# Mutating a minibinder against the UPF0235 protein A2078_10635

The target was A2078_10635, a bacterial protein of the UPF0235 family. Its binding site comprised a surface of β-strands and their adjoining loops.

Target sequence: MNRQKSKTADTCTLSVRIQPRASKNEISVMEDGGLKIRLTAPPVDGAANEALIRFLADTFSVTRSQVEIVSGHTSKNKIVRIEGISNGQVEEMLNRVPGRAKKLSHR

Starting minibinder, 75 residues: SLSREEKKRIIEEKMREGVEHAEDLPMRVLKRLGREYMRDLLEEYGVAGDPEIRRELRELLERELERVERRKRAQ

Predicted complex (target, then binder):
Amino acid sequence: MNRQKSKTADTCTLSVRIQPRASKNEISVMEDGGLKIRLTAPPVDGAANEALIRFLADTFSVTRSQVEIVSGHTSKNKIVRIEGISNGQVEEMLNRVPGRAKKLSHR
Amino acid sequence: SLSREEKKRIIEEKMREGVEHAEDLPMRVLKRLGREYMRDLLEEYGVAGDPEIRRELRELLERELERVERRKRAQ
């Protein structure tokens, strides 16, 4: 059986700036703590949005249904909500380095 | 076709909604996000070259950010 999703207020809100048509999918942390995400998907018709949701779900080990873009659907600057993971857990997975971007590559 | 005032009103609504969804973010992130989102909206609606609209929206953003900051300090 699948593990149960947390029922508590474990949620995370993220500021995400996307860069579509990139050479690979990757995530980095900007100086202010927001995320920059490079996506191979083109910047059209929600393809970037679907790729973003998939990439974040994979990166943080949650299901795609736990990831929701709550603002900025047509903008490179988006606000994303992820259920089942806390801001602290996200920070731990990204191994924050003050003043330097940290990259995570997916394959 | 949308008038100048209609475009401004739509952008204002989207900015207020965006700040509301992002209220829990650190203020430094929310400030950058707000400026970048405003720029994206101005470009989308074709009014980025209008200095009066830019000034009015910047003032709106500043008021929204101040309101959020006050709310956070009160808690």

The binder presented two helices and their connecting loop to this site. Helix 1 lay against target Val70 and Ile79, the loop covered target Thr13 to Ser15, and helix 2 ran from the target loop carrying Asp32 to the one carrying Ser75. All structures and binding effects described here were predicted by computation, and none was measured.

## 1. p.Glu36Ala

The first variant, p.Glu36Ala in helix 2, was predicted to bind worse than the starting design. Glutamate had formed a salt bridge with target Arg17 and rested against target Asn77. Alanine has neither the charge nor the reach for that bridge, a likely cause of the decline, although the variant could not be placed reliably on the target. The starting design remained the current lead.

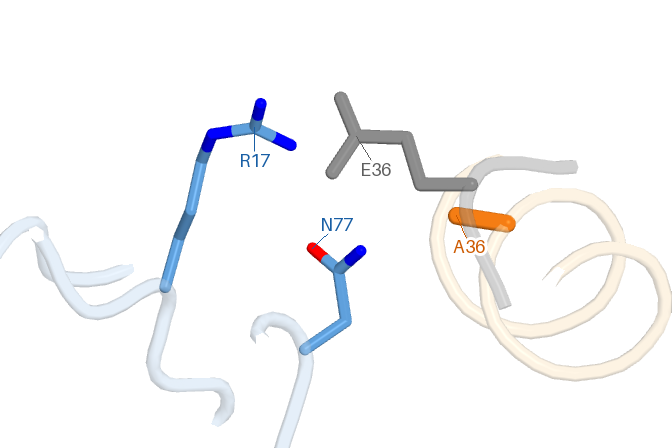
The p.Glu36Ala mutation, with the old side chain in gray, the new one in orange, and target Arg17 and Asn77 in blue. The close-ups each come from a single predicted structure, whose polar contacts are dashed; some don't hold up in repeat predictions, and the text doesn't count them.

## 2. p.Ala22Gly

With p.Ala22Gly in helix 1, the design was predicted to bind far better. The alanine methyl group had pressed against target Ile79, whereas glycine only grazed it. Glycine usually destabilizes a helix, but here removing the side chain may have let the helix settle more comfortably against the strand. This variant became the current lead.

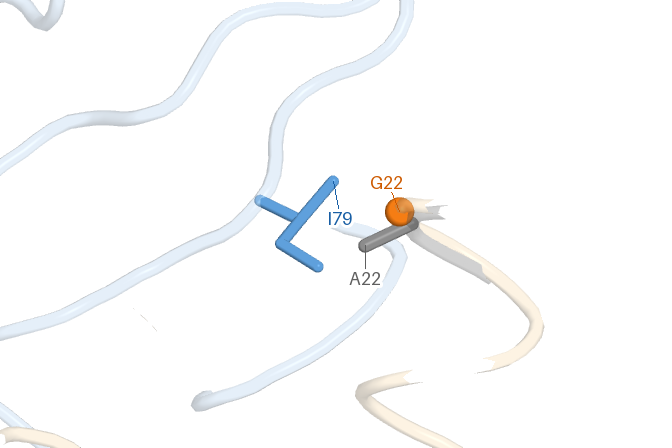
The p.Ala22Gly mutation beside target Ile79.

## 3. p.His21Asn

Adding p.His21Asn in helix 1 gave a variant predicted to bind better. Like histidine, asparagine lay against target Val70 and hydrogen-bonded to its backbone. It also gained a hydrogen bond to target Ser71 and, through its own backbone, to target Arg81. The compact amide, both a donor and an acceptor, apparently suited the polar groups along this strand. Asn21 was carried forward with Gly22.

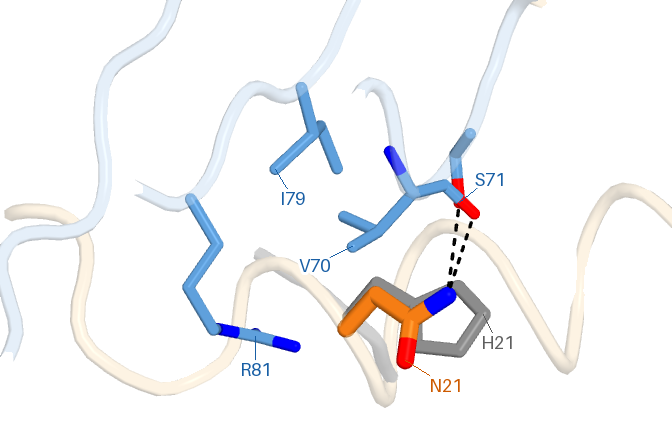
The p.His21Asn mutation with target Val70, Ser71, Ile79 and Arg81.

## 4. p.Gly22Leu

The p.Gly22Leu variant was predicted to bind far worse than the current lead. No dependable bound arrangement emerged, so crowding of leucine against target Ile79 could only be inferred. That reading fitted the whole series at this position, in which glycine outperformed both larger residues. Gly22 was retained.

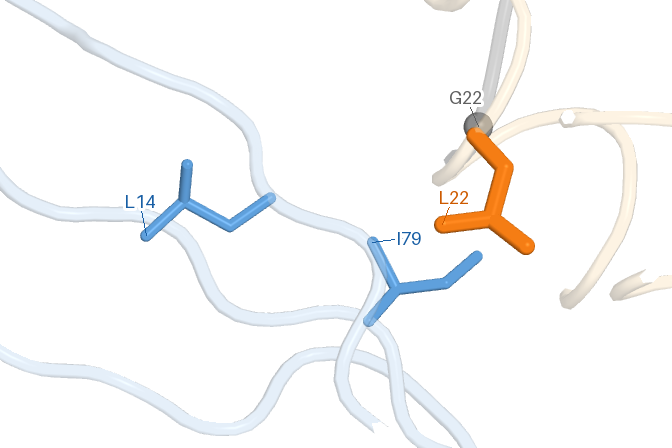
The p.Gly22Leu variant laid onto the earlier design's pose, with target Leu14 and Ile79.

## 5. p.Glu17Phe

Introducing p.Glu17Phe into helix 1 produced a design predicted to bind far worse. Glutamate had merely brushed target Ser71, and phenylalanine made no persistent contact with the target. So small a change in contacts did not explain so large a loss. The mutation was discarded.

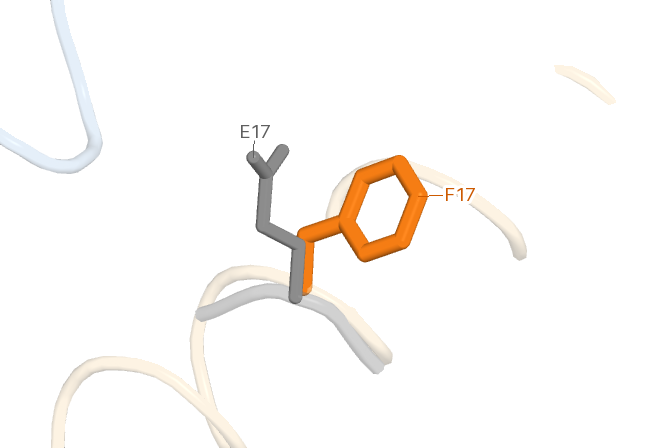
The p.Glu17Phe mutation, with no target residue close enough to be drawn.

## 6. p.Asn21Glu

With p.Asn21Glu, the minibinder was predicted to bind far worse. Glutamate stayed against target Val70 and formed a salt bridge with target Arg81, but the hydrogen bonds made by Asn21 disappeared. A carboxylate cannot donate hydrogen bonds as an amide does, and the new charge pair seemed a poor exchange. The current lead kept Asn21.

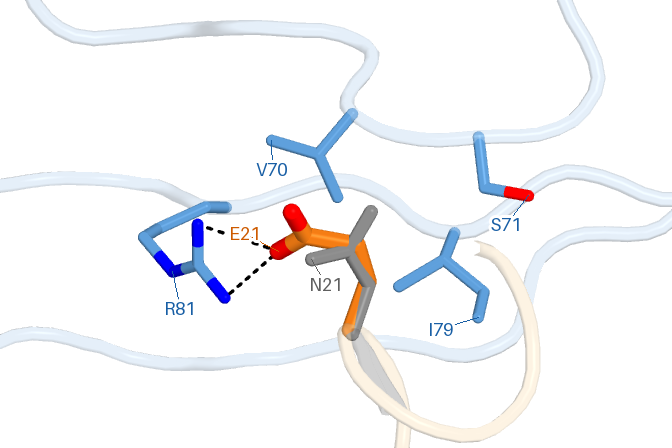
The p.Asn21Glu mutation among target Val70, Ser71, Ile79 and Arg81.

## 7. p.Asn21Tyr

An aromatic replacement, p.Asn21Tyr, was predicted to bind far worse and was not kept. Tyrosine leaned on target Val70 and Ile79 without reproducing the hydrogen bonds of asparagine. Binder Arg32 also lost its hydrogen bond to target Ser15, suggesting that the bulky ring disturbed the fit beyond helix 1.

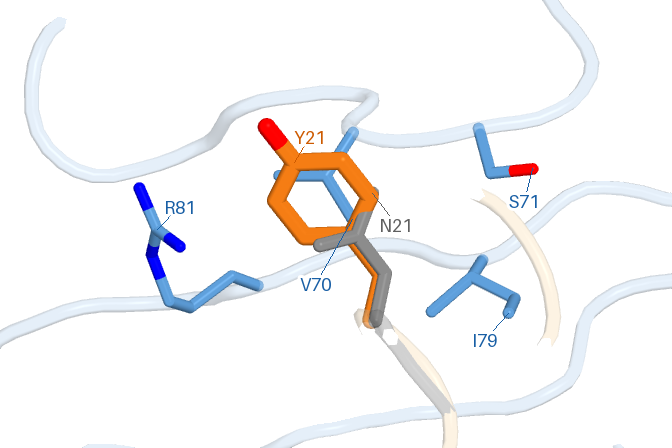
The p.Asn21Tyr mutation with target Val70, Ser71, Ile79 and Arg81.

## 8. p.Arg32Leu

The helix 2 variant p.Arg32Leu was predicted to bind far worse. Arginine had hydrogen-bonded to target Ser15, lain along target Met30 and Asp32, and formed a salt bridge with that aspartate. The shorter, nonpolar leucine could supply neither polar interaction, which may explain why the variant had no well-defined placement on the target. Arg32 stayed.

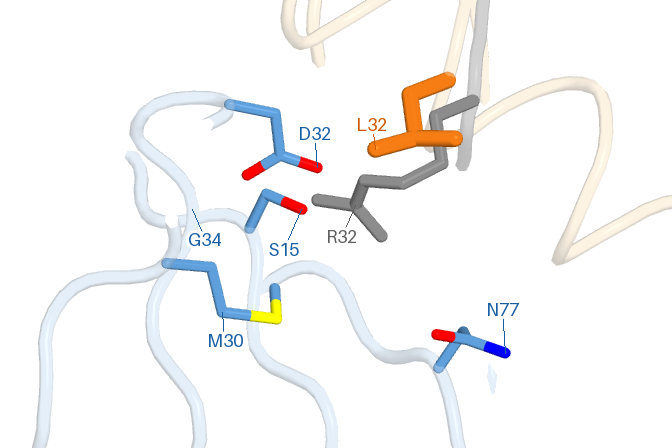
The p.Arg32Leu mutation with target Ser15, Met30, Asp32, Gly34 and Asn77.

## 9. p.Leu33Phe

One position along helix 2, p.Leu33Phe yielded a variant predicted to bind better. Leucine had contacted target Asn77 and Ile79; phenylalanine preserved those contacts and also reached target Lys78. Its broad ring probably covered the strand more fully. Phe33 joined Asn21 and Gly22 in the current lead.

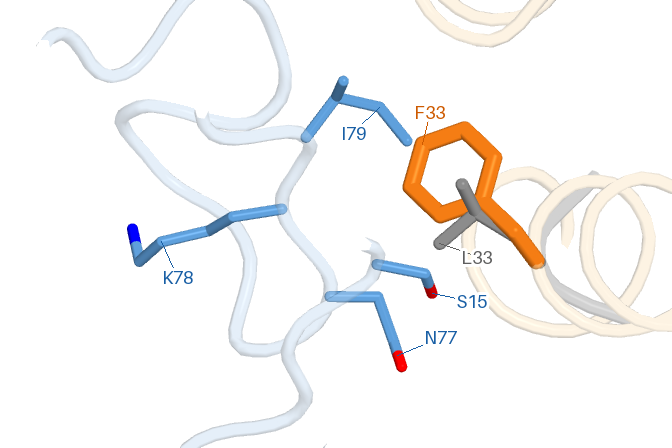
The p.Leu33Phe mutation with target Ser15, Asn77, Lys78 and Ile79.

## 10. p.Gly34Ala

The p.Gly34Ala mutation in helix 2 left predicted binding essentially unchanged. Neither residue made lasting contact with the target. Alanine generally favors a helix more than glycine does, but no advantage was evident here, and Gly34 was retained.

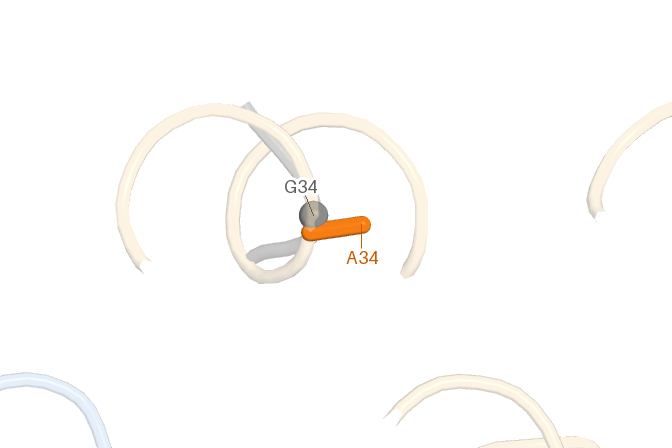
The p.Gly34Ala mutation, with no target residue near enough to be shown.

## 11. p.Glu17His

In helix 1, the p.Glu17His variant was predicted to bind about as well as the current lead. Glutamate had skimmed target Val70 and Ser71, while histidine lightly touched only the serine. The negative charge therefore seemed dispensable at this peripheral position. The mutation was not adopted.

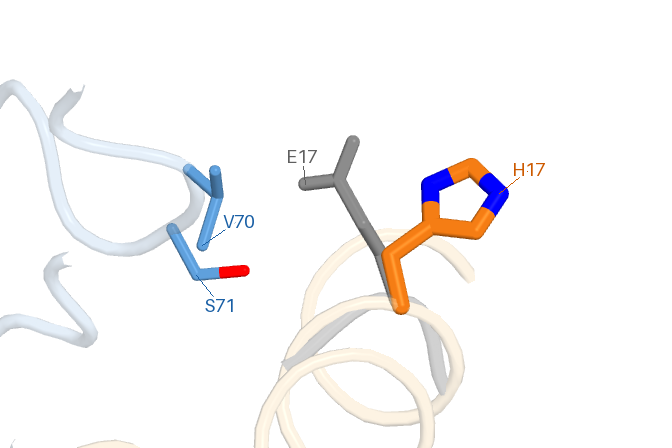
The p.Glu17His mutation near target Val70 and Ser71.

## 12. p.Glu17Val

Predicted binding was about the same with p.Glu17Val, and Glu17 stayed. Valine, like histidine, made only glancing contact with target Ser71. Tolerance of valine argued against hydrophobicity alone as the cause of the phenylalanine result, although that variant had been built on an earlier lead.

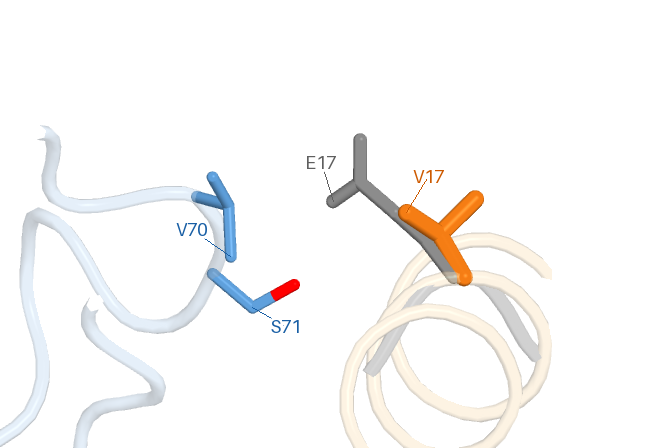
The p.Glu17Val mutation near target Val70 and Ser71.

## 13. p.Arg28Ile

The p.Arg28Ile variant, altered early in helix 2, was predicted to bind about equally well. Both side chains rested against target Asp32. In the current lead, Arg28 formed no salt bridge with that aspartate, unlike binder Arg32, so a nonpolar side chain could apparently serve in its place. The mutation was not carried forward.

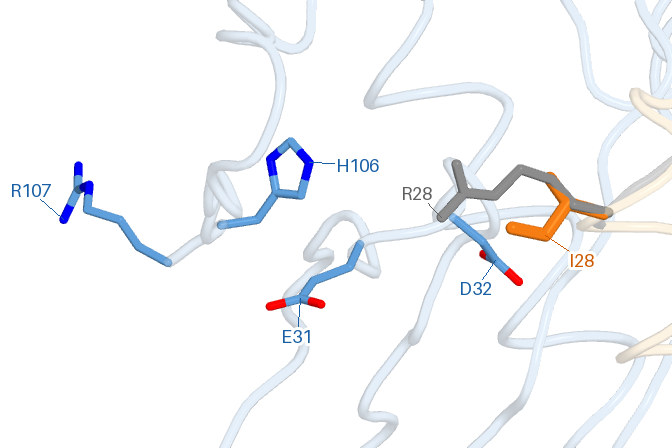
The p.Arg28Ile mutation with target Glu31, Asp32, His106 and Arg107.

## 14. p.Tyr37Val

The design carrying p.Tyr37Val in helix 2 was predicted to bind far worse. Tyrosine had lain against target Gly72 and Ser75, whereas valine contacted target Asn77 instead. Binder Glu36 also gained contact with Asn77, but binder Asn21 lost its hydrogen bond to target Ser71. A flat ring can cover the backbone exposed at a glycine, and valine was probably too short to do so. Tyr37 was kept.

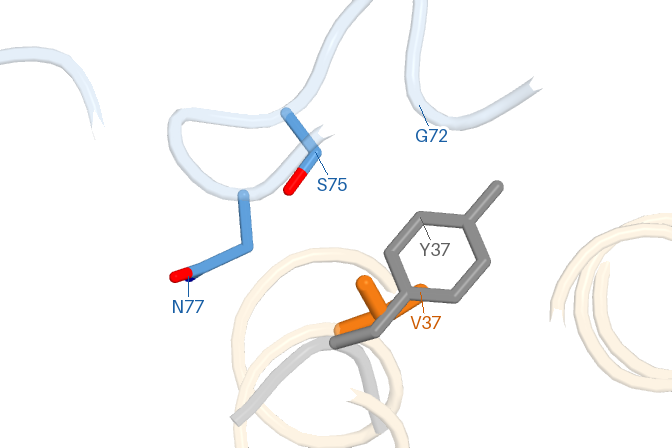
The p.Tyr37Val mutation with target Gly72, Ser75 and Asn77.

## 15. p.Leu25Ile

In the binder's connecting loop, p.Leu25Ile made no appreciable difference to predicted binding. Isoleucine preserved the contacts with target Thr13, Leu14 and Ser15 and also reached target Ile79. The isomers seemed to cover this surface comparably despite the added contact, and Leu25 remained.

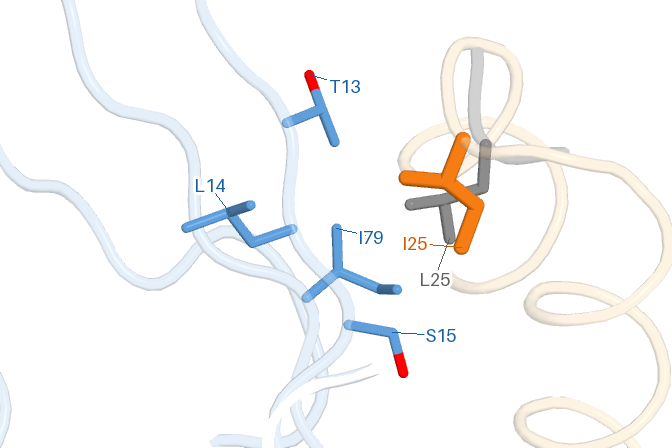
The p.Leu25Ile mutation with target Thr13, Leu14, Ser15 and Ile79.

## 16. p.Arg39Met

With p.Arg39Met in helix 2, the variant was predicted to bind much like the current lead. Arginine had placed its positive charge near target Lys76, and methionine removed that pairing without making a stable contact of its own. Any repulsion was perhaps weak, since both charged side chains are long and flexible. The mutation was set aside.

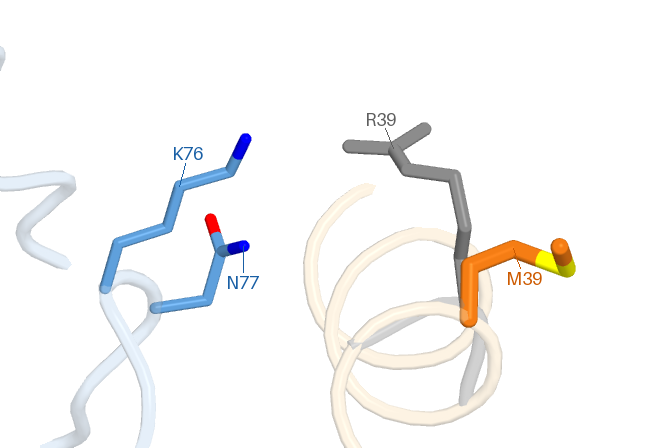
The p.Arg39Met mutation near target Lys76 and Asn77.

## What the target wants from a binder

The best design overall carried p.His21Asn/p.Ala22Gly/p.Leu33Phe and was predicted to bind far better than the starting design.

Final sequence: SLSREEKKRIIEEKMREGVENGEDLPMRVLKRFGREYMRDLLEEYGVAGDPEIRRELRELLERELERVERRKRAQ

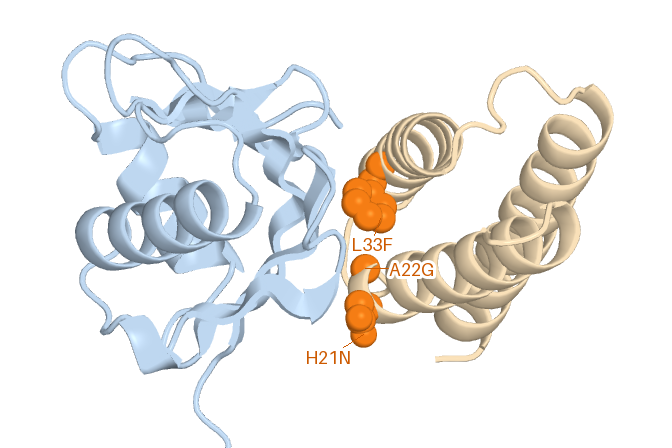
The final complex, with the target in pale blue, the binder in pale orange, and the side chains that differ from the start as orange spheres.

In binder helix 1, the predictions favored a compact hydrogen-bonding amide at position 21, facing target Val70 and Ser71, and glycine at 22. In the loop, either leucine or isoleucine served at 25.

In helix 2, they favored complementary charges, with Arg32 opposite target Asp32 and Glu36 opposite target Arg17. They also favored aromatic rings, with Phe33 over the target strand from Asn77 to Ile79 and Tyr37 against target Gly72 and Ser75. In the final model, binder Val29 contacted target Asp32 and Gly33, binder Asp40 hydrogen-bonded to target Ser75 and Asn77, and binder Glu44 to target Thr74, but no variant tested their importance.

The predictions disfavored bulk at binder position 22, glutamate or tyrosine at 21, nonpolar replacements for the salt-bridging residues, a short side chain at 37 and, for unclear reasons, phenylalanine at 17. The other mutations at 17, and those at 28, 34 and 39, were tolerated without predicted gain.